# Reading a nanobody interface, substitution by substitution

The target is the DUF3848 domain-containing protein from Agathobacter rectalis.

Target sequence: MDENVIEIKKQVRKVIELLEQRIILEPNRPILKTLYDRYMKAEEIISSNEDISKIMISGGCRAYLDAFSDYMNPLLGEMDKAEKMLSNLKK

Starting nanobody, numbered sequentially along the chain: QVQLQESGGGLVQAGGSLRLSCKASGIISNFIRATWYRQAPGKERELVALIRDDDQSATVDSVKGRFTISRDNVQNTVYLEMNNLKPEDTAVYYCNAFLEGVDRRYWGQGTQVTVSS

A model of the two together, with the target as the first chain:
Amino acid sequence: MDENVIEIKKQVRKVIELLEQRIILEPNRPILKTLYDRYMKAEEIISSNEDISKIMISGGCRAYLDAFSDYMNPLLGEMDKAEKMLSNLKK
Amino acid sequence: QVQLQESGGGLVQAGGSLRLSCKASGIISNFIRATWYRQAPGKERELVALIRDDDQSATVDSVKGRFTISRDNVQNTVYLEMNNLKPEDTAVYYCNAFLEGVDRRYWGQGTQVTVSS
């Protein structure tokens, strides 16, 4: 198993867990549902050994900040890590 | 290996009720987190409900007050109780879960729910 793929899979799962916690607290925020759906699809793509170029999590941090002002939120930091890991895998 | 199997779908008239079940088999493990998704013809798969390892749960606005997610770790089963069903609830419903001790995400094969007017 490619270690870089293992690492991004772990990171994607961490983001999913934080999104679940946020959705419970704010179930009526469409952006959280959108981000959750994107990350769930990303994990599916990685676990199925599909083409990583199909993963669509890039831009999630920007989308979050368009809707929220809590720029110190751990969810944002973990999403940023996942987006950077994906960018590095695509190179 | 671990398998998830949905059941309880079917044809029901508007205003009716169904209870979907998602049963885990194989490795004996408790559900850590579980999610119900649905996919209607021509639409993308969408989140319906989730339940966490501490039993906190949430449902999306479109089903709020009508659907309830729960689990029974003795039976290794997660449920989606659906009340006051509407034609727009027609979809294939999928269970997705993380299981304790396995650290893996599993999908079921889906169960069809059809709500007639």

All structures and effects described here come from computation, and none has been measured in an experiment.

## The three CDR loops

With S57F/A58I/F98G/R105N, the binder is predicted to grip the target far worse. In the starting design, binder Ala58 rests on target Ile24, which binder Ser57 only grazes. Binder Phe98 lies against target Arg13, while binder Arg105 touches target Met40 and forms a salt bridge with target Glu43. The candidate has no reliable pose. Losing both an aromatic ring and a charge pair is a plausible cause, but the four substitutions cannot be judged separately.

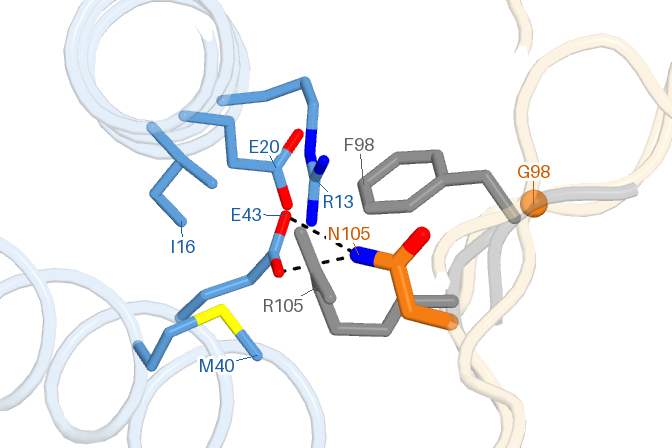
R105N and F98G near target Arg13, Met40 and Glu43, with old side chains in gray, new ones in orange and target residues in blue. Each close-up shows one of several predicted models, with close polar atoms joined by dashes; the text follows the consensus of the predictions, so the two can differ.

Under R33K, predicted affinity for the target goes up. In CDR1, binder Arg33 leans on target Glu17 and forms salt bridges with it and target Glu20. Lysine keeps both bridges and gives up the packing. A positive charge suits this acidic pair, though the contacts do not explain why lysine does better. This candidate becomes the working design.

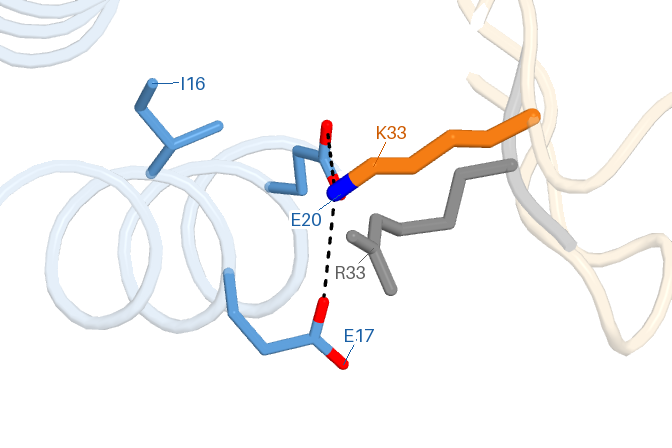
R33K beside target Ile16, Glu17 and Glu20.

What L50G/R104G does is sharply reduce predicted binding. Binder Leu50, in CDR2, sits against target Glu20 and Ile24, whereas binder Arg104 has no stable partner. Glycine removes the side chain and frees the backbone, and the candidate cannot be placed with confidence. A gap where the leucine was is a reasonable suspect, though the second glycine may contribute.

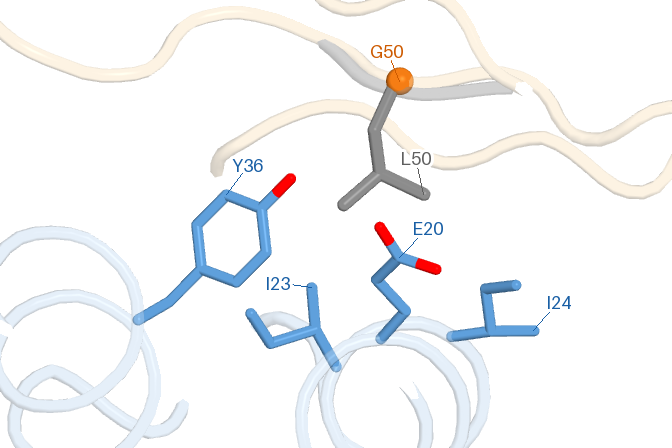
L50G, laid onto the earlier pose, among target Glu20, Ile23, Ile24 and Tyr36.

According to the prediction, F98R makes the binder far worse at holding the target. The phenylalanine ring in CDR3 lies against target Arg13, and with arginine in its place no dependable pose emerges. Repulsion between two positive side chains may be responsible, if nothing in this particular background offsets it.

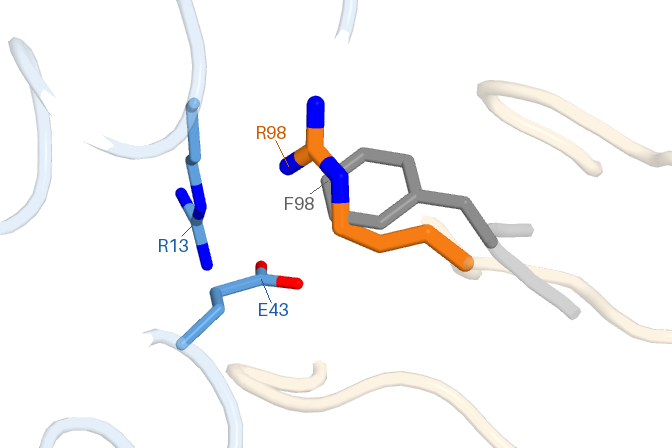
F98R with target Arg13 and Glu43.

## CDR2 around target Ile24

With Q56V, the binder is expected to grip the target about the same. In the working design, binder Gln56 makes no lasting contact, and neither does valine. Elsewhere, binder Val60 meets target Pro27, and binder Glu44 comes near the similarly charged target Asp37. These changes bring no net benefit, so glutamine stays.

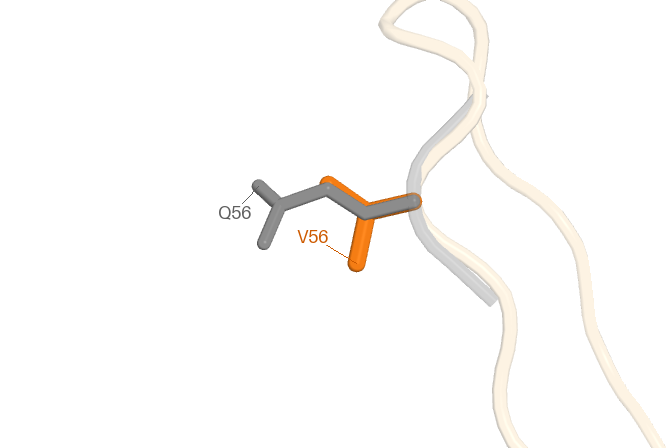
Q56V, with the old binder laid onto the new pose and no target residue close enough to draw.

Under A58S, computed affinity holds steady. Alanine and serine both rest against target Ile24, suggesting that there is room for a hydroxyl but little use for it. Binder Glu44 again approaches target Asp37. The working design still carries only R33K.

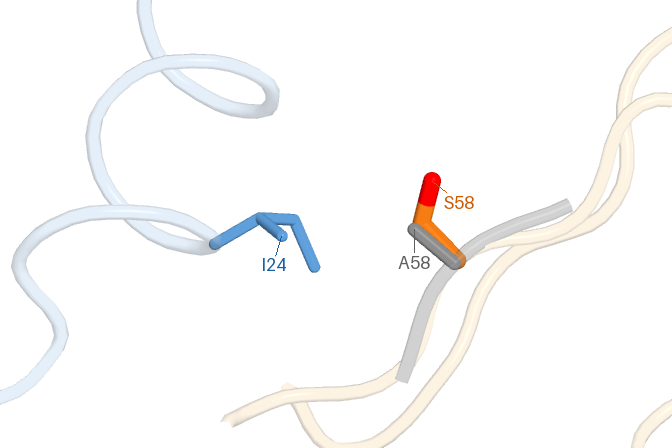
A58S beside target Ile24, with the old binder laid onto the new pose.

## CDR3 around target Arg13

What T35S/S57R/F98I/D103Y does is greatly weaken modelled binding. Binder Thr35 and Ser57 have no steady partners here, but the other two positions both engage target Arg13, Phe98 by packing and Asp103 through a salt bridge. Tyrosine cannot supply the aspartate's negative charge. Disturbing both contacts may explain the lack of a reliable pose, although no substitution is isolated.

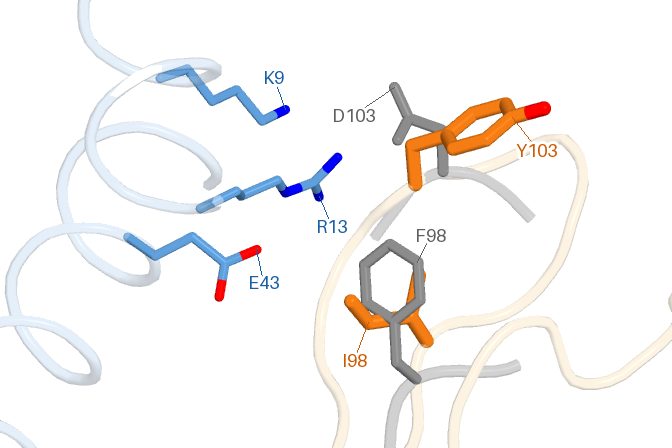
D103Y and F98I near target Lys9, Arg13 and Glu43.

According to the prediction, F98M makes the binder better at holding the target. Methionine keeps the contact with target Arg13, and its flexible, uncharged chain may fit along the arginine more comfortably than a rigid ring. The gain comes even though binder Glu44 draws close to target Asp37. The working design is now R33K/F98M.

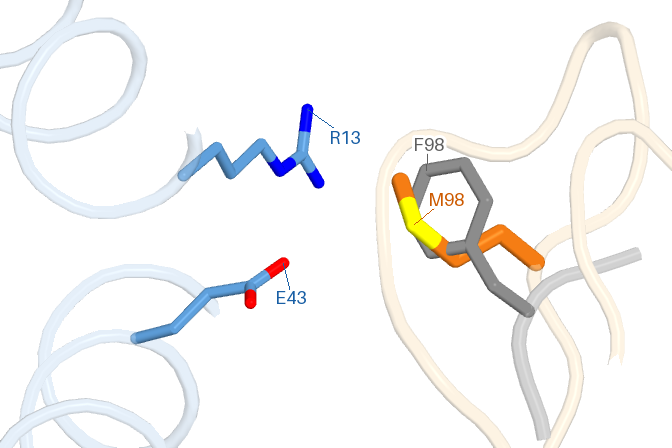
F98M with target Arg13 and Glu43.

## The loops facing target Glu17 and Glu20

With R52N, the binder's predicted grip is far worse. Binder Arg52 forms a salt bridge with target Glu17, while the shorter, neutral asparagine touches target Ile24 instead. The pose shifts, breaking the bridges from binder Lys33 to target Glu17 and from binder Glu44 to target Lys33. New packing, including binder Leu50 against target Ile23, does not compensate. The likely cost is that target Glu17 loses both of these positive partners.

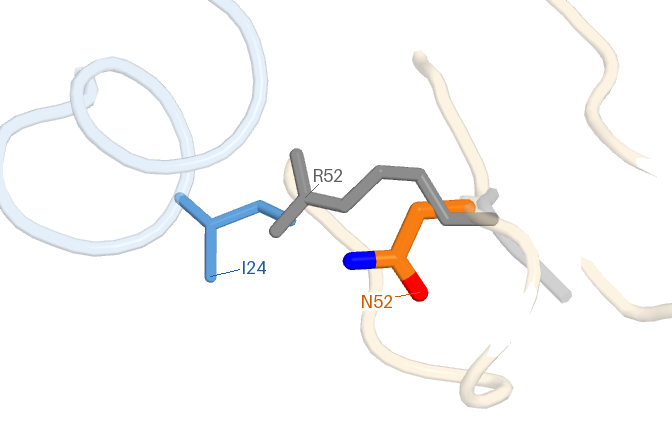
R52N beside target Ile24, with the old binder laid onto the new pose.

Under R52N/V102E, expected affinity drops steeply. Binder position 102 makes no steady contact as valine or glutamate. Binder Asn52 again meets target Ile24, the pose shifts, and the same salt bridges disappear. Target Tyr36 also trades its hydrogen bond with binder Tyr37 for one with binder Thr35. Since R52N alone causes a large loss, little can be inferred about V102E.

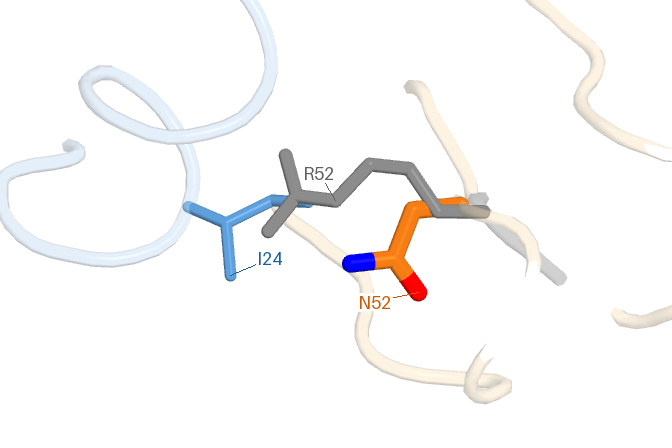
R52N in the double substitution, near target Ile24, with the old binder laid onto the new pose.

What K33R does is cut predicted binding severely. The restored arginine keeps the salt bridges to target Glu17 and Glu20 and even adds packing against the former, so the contacts do not explain the loss. The direction agrees with the earlier R33K comparison: in these two backgrounds, lysine is preferred. An extra contact is no guarantee of a better design.

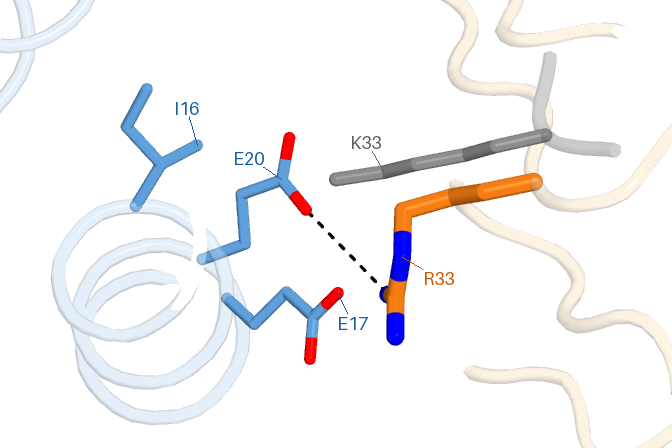
K33R beside target Ile16, Glu17 and Glu20.

According to the prediction, T59F/N96R/M98I/R104S leaves the binder far worse at holding the target. Beforehand, binder Thr59 just brushes target Ile24, binder Asn96 has no stable contact, binder Met98 lies along target Arg13, and binder Arg104 hydrogen-bonds to the backbone of target Ser47. No trustworthy pose remains afterwards. Added bulk at 59 and 96, branching at 98 or shorter reach at 104 could each contribute.

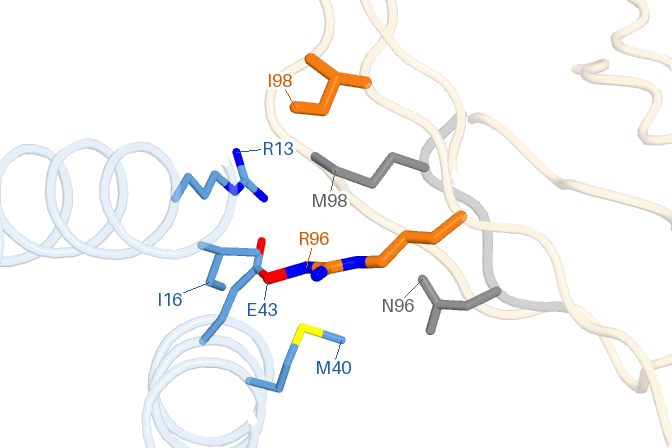
N96R and M98I among target Arg13, Ile16, Met40 and Glu43.

With R52Y, the modelled binder grips the target about the same. Tyrosine replaces the salt bridge to target Glu17 with packing against that residue, and binder Lys33 loses its bridge there too. This refines the lesson of R52N: target Glu17 may need a close partner without strictly needing a charged one. The working design keeps Arg52.

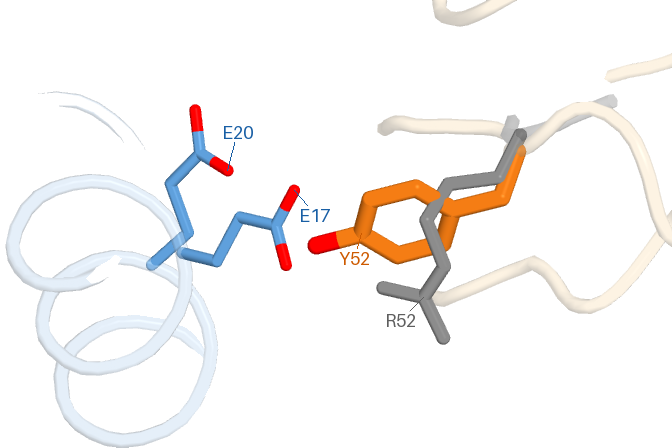
R52Y with target Glu17 and Glu20.

## CDR1 and the far end of CDR3

Under K33A/R104T, predicted affinity goes up. Binder Ala33 gives up both of lysine's salt bridges and only skims target Glu20. Binder Thr104, however, hydrogen-bonds to target Lys9, Glu43 and Ser47, where arginine bonded only to the Ser47 backbone. A compact hydroxyl that can donate and accept hydrogen bonds plausibly suits this mixed polar patch.

The pose also shifts. Binder Thr35 bonds to target Tyr36, binder Tyr37 switches to target Asp37, and binder Arg45 pairs with target Glu44. Binder Glu44 loses both its bridge to target Lys33 and its closeness to target Asp37. Neither substitution can take sole credit, and both join Met98 in the working design.

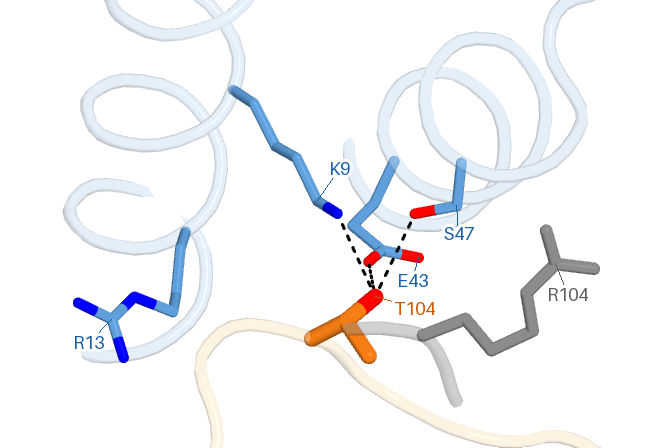
R104T among target Lys9, Arg13, Glu43 and Ser47.

What A33R/M98F/V102L/T104R does is reduce computed binding by a wide margin. This candidate amounts to the starting sequence with leucine at 102, a position with no steady contact in the working design. It surrenders the hydrogen bonds of binder Thr104 and the methionine against target Arg13, and yields no convincing pose. Undoing earlier gains may account for the loss, so the leucine cannot be singled out.

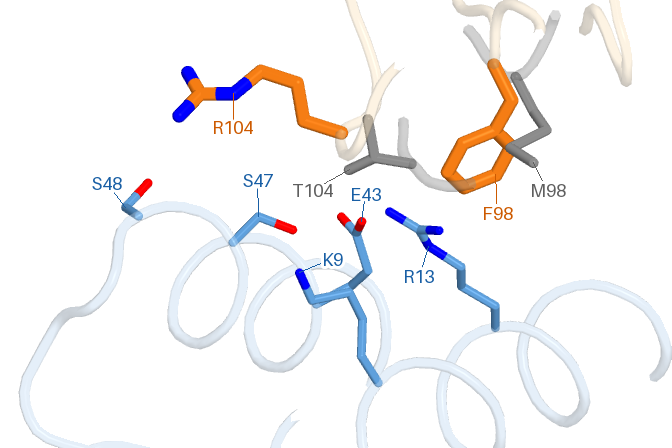
T104R and M98F near target Lys9, Arg13, Glu43 and Ser47.

## Binder position 33 and its neighbors

According to the prediction, I32V/A33R/R52N/M98R makes the binder better at holding the target. Binder position 32 has no steady contact before or after. Binder Arg33 reaches much further than alanine, lying against target Glu17 and Glu20, hydrogen-bonding to the backbone of the first and forming a salt bridge with the second. Binder Asn52 gives up arginine's bridge to target Glu20, stays against target Ile24 and hydrogen-bonds to target Gln21. Binder Arg98 remains against target Arg13 despite their like charges, and gains a salt bridge to target Glu17.

Arg33, Asn52 and Arg98 each fared badly as single substitutions in earlier backgrounds. Together, and with Thr104 present, they seem to share out the work so that each target glutamate has an arginine partner. That is an inference about the combination, and all four substitutions are carried forward.

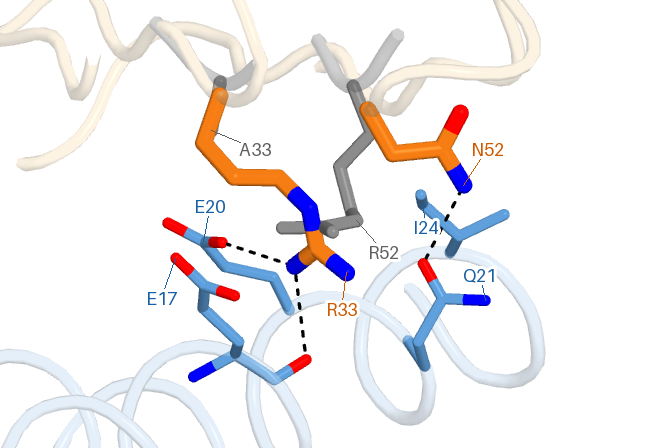
R52N and A33R with target Glu17, Glu20, Gln21 and Ile24.

With R33F/T35R/Q56W/V102A, the binder is predicted to grip far worse. Binder Phe33 retains only packing against target Glu17. Binder position 35 leaves target Tyr36 for a salt bridge with target Glu20, position 56 moves from target Ile24 to Leu25, and position 102 loses a faint touch on target Arg13. In the shifted pose, binder Tyr37 leaves target Tyr36 and Asp37 for Glu20, and binder Arg45 loses target Glu44. The larger side chains may be displacing the framework, though their roles cannot be separated.

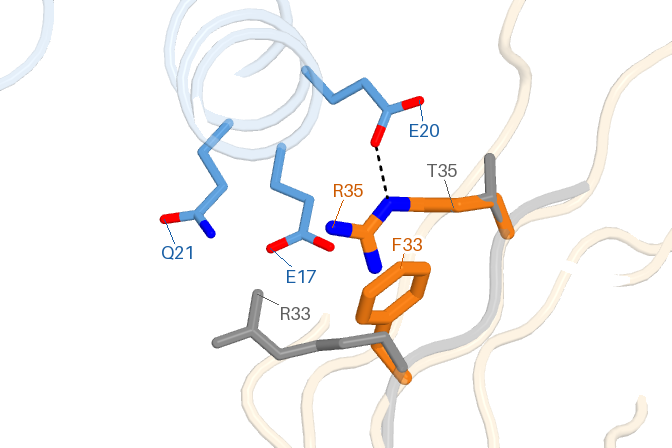
R33F and T35R near target Glu17, Glu20 and Gln21, with the old binder laid onto the new pose.

Under R33L, modelled affinity falls a long way. Leucine still touches target Glu20, but can supply neither the salt bridge nor the hydrogen bond to the backbone of target Glu17. Binder Thr35 also loses target Tyr36, and binder Tyr37 moves its hydrogen bond from target Asp37 to Tyr36. This single substitution suggests that, in this arrangement, nonpolar contact cannot replace arginine's charged tip.

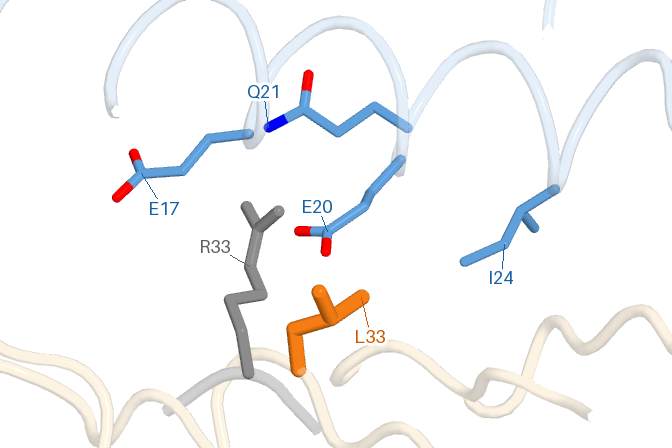
R33L with target Glu17, Glu20, Gln21 and Ile24.

## The interface as a whole

The best design overall is the one produced by I32V/A33R/R52N/M98R. It differs from the start by I32V/R52N/F98R/R104T, has a confidently modelled interface, and is predicted to bind far better than the starting nanobody.

Final sequence: QVQLQESGGGLVQAGGSLRLSCKASGIISNFVRATWYRQAPGKERELVALINDDDQSATVDSVKGRFTISRDNVQNTVYLEMNNLKPEDTAVYYCNARLEGVDTRYWGQGTQVTVSS

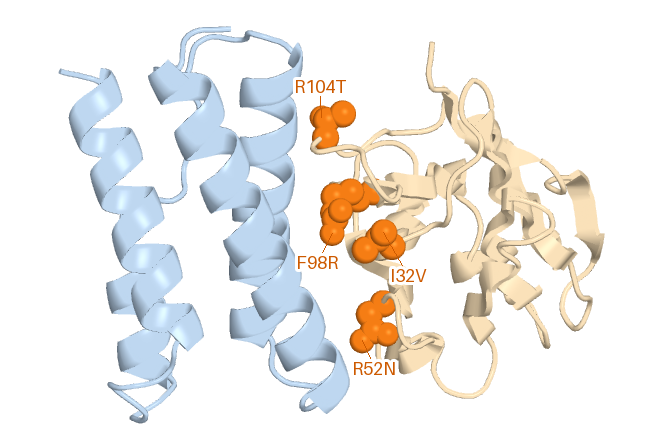
The final complex, with the target in pale blue, the binder in pale orange and side chains that differ from the start as orange spheres.

The predictions favor a binder that engages the target's charged patch as a unit. Binder Arg33 and Arg105 pair with target Glu20, binder Arg98 with target Glu17, and binder Asp103 with target Arg13. Compact polar side chains complete this arrangement, with binder Asn52 bonding to target Gln21 and binder Thr104 to target Lys9, Glu43 and Ser47.

The favored design also keeps nonpolar contact from binder Leu50 and Ala58 to target Ile23 and Ile24. Binder Thr35, Tyr37 and Leu47 gather around target Tyr36, binder Asn96, Arg105 and Trp107 cover target Met40, and binder Arg45 pairs with target Glu44, so the framework is part of the binding surface. Binder positions 56 and 58 tolerate the modest single changes tried.

The predictions argue against stripping contact residues down to glycine, replacing binder Arg33 with a hydrophobic residue in the final arrangement, or introducing Asn52 or Arg98 without supporting neighbors. The preferred side chains at binder positions 33, 52 and 98 depend on their surroundings, so these positions are best chosen together.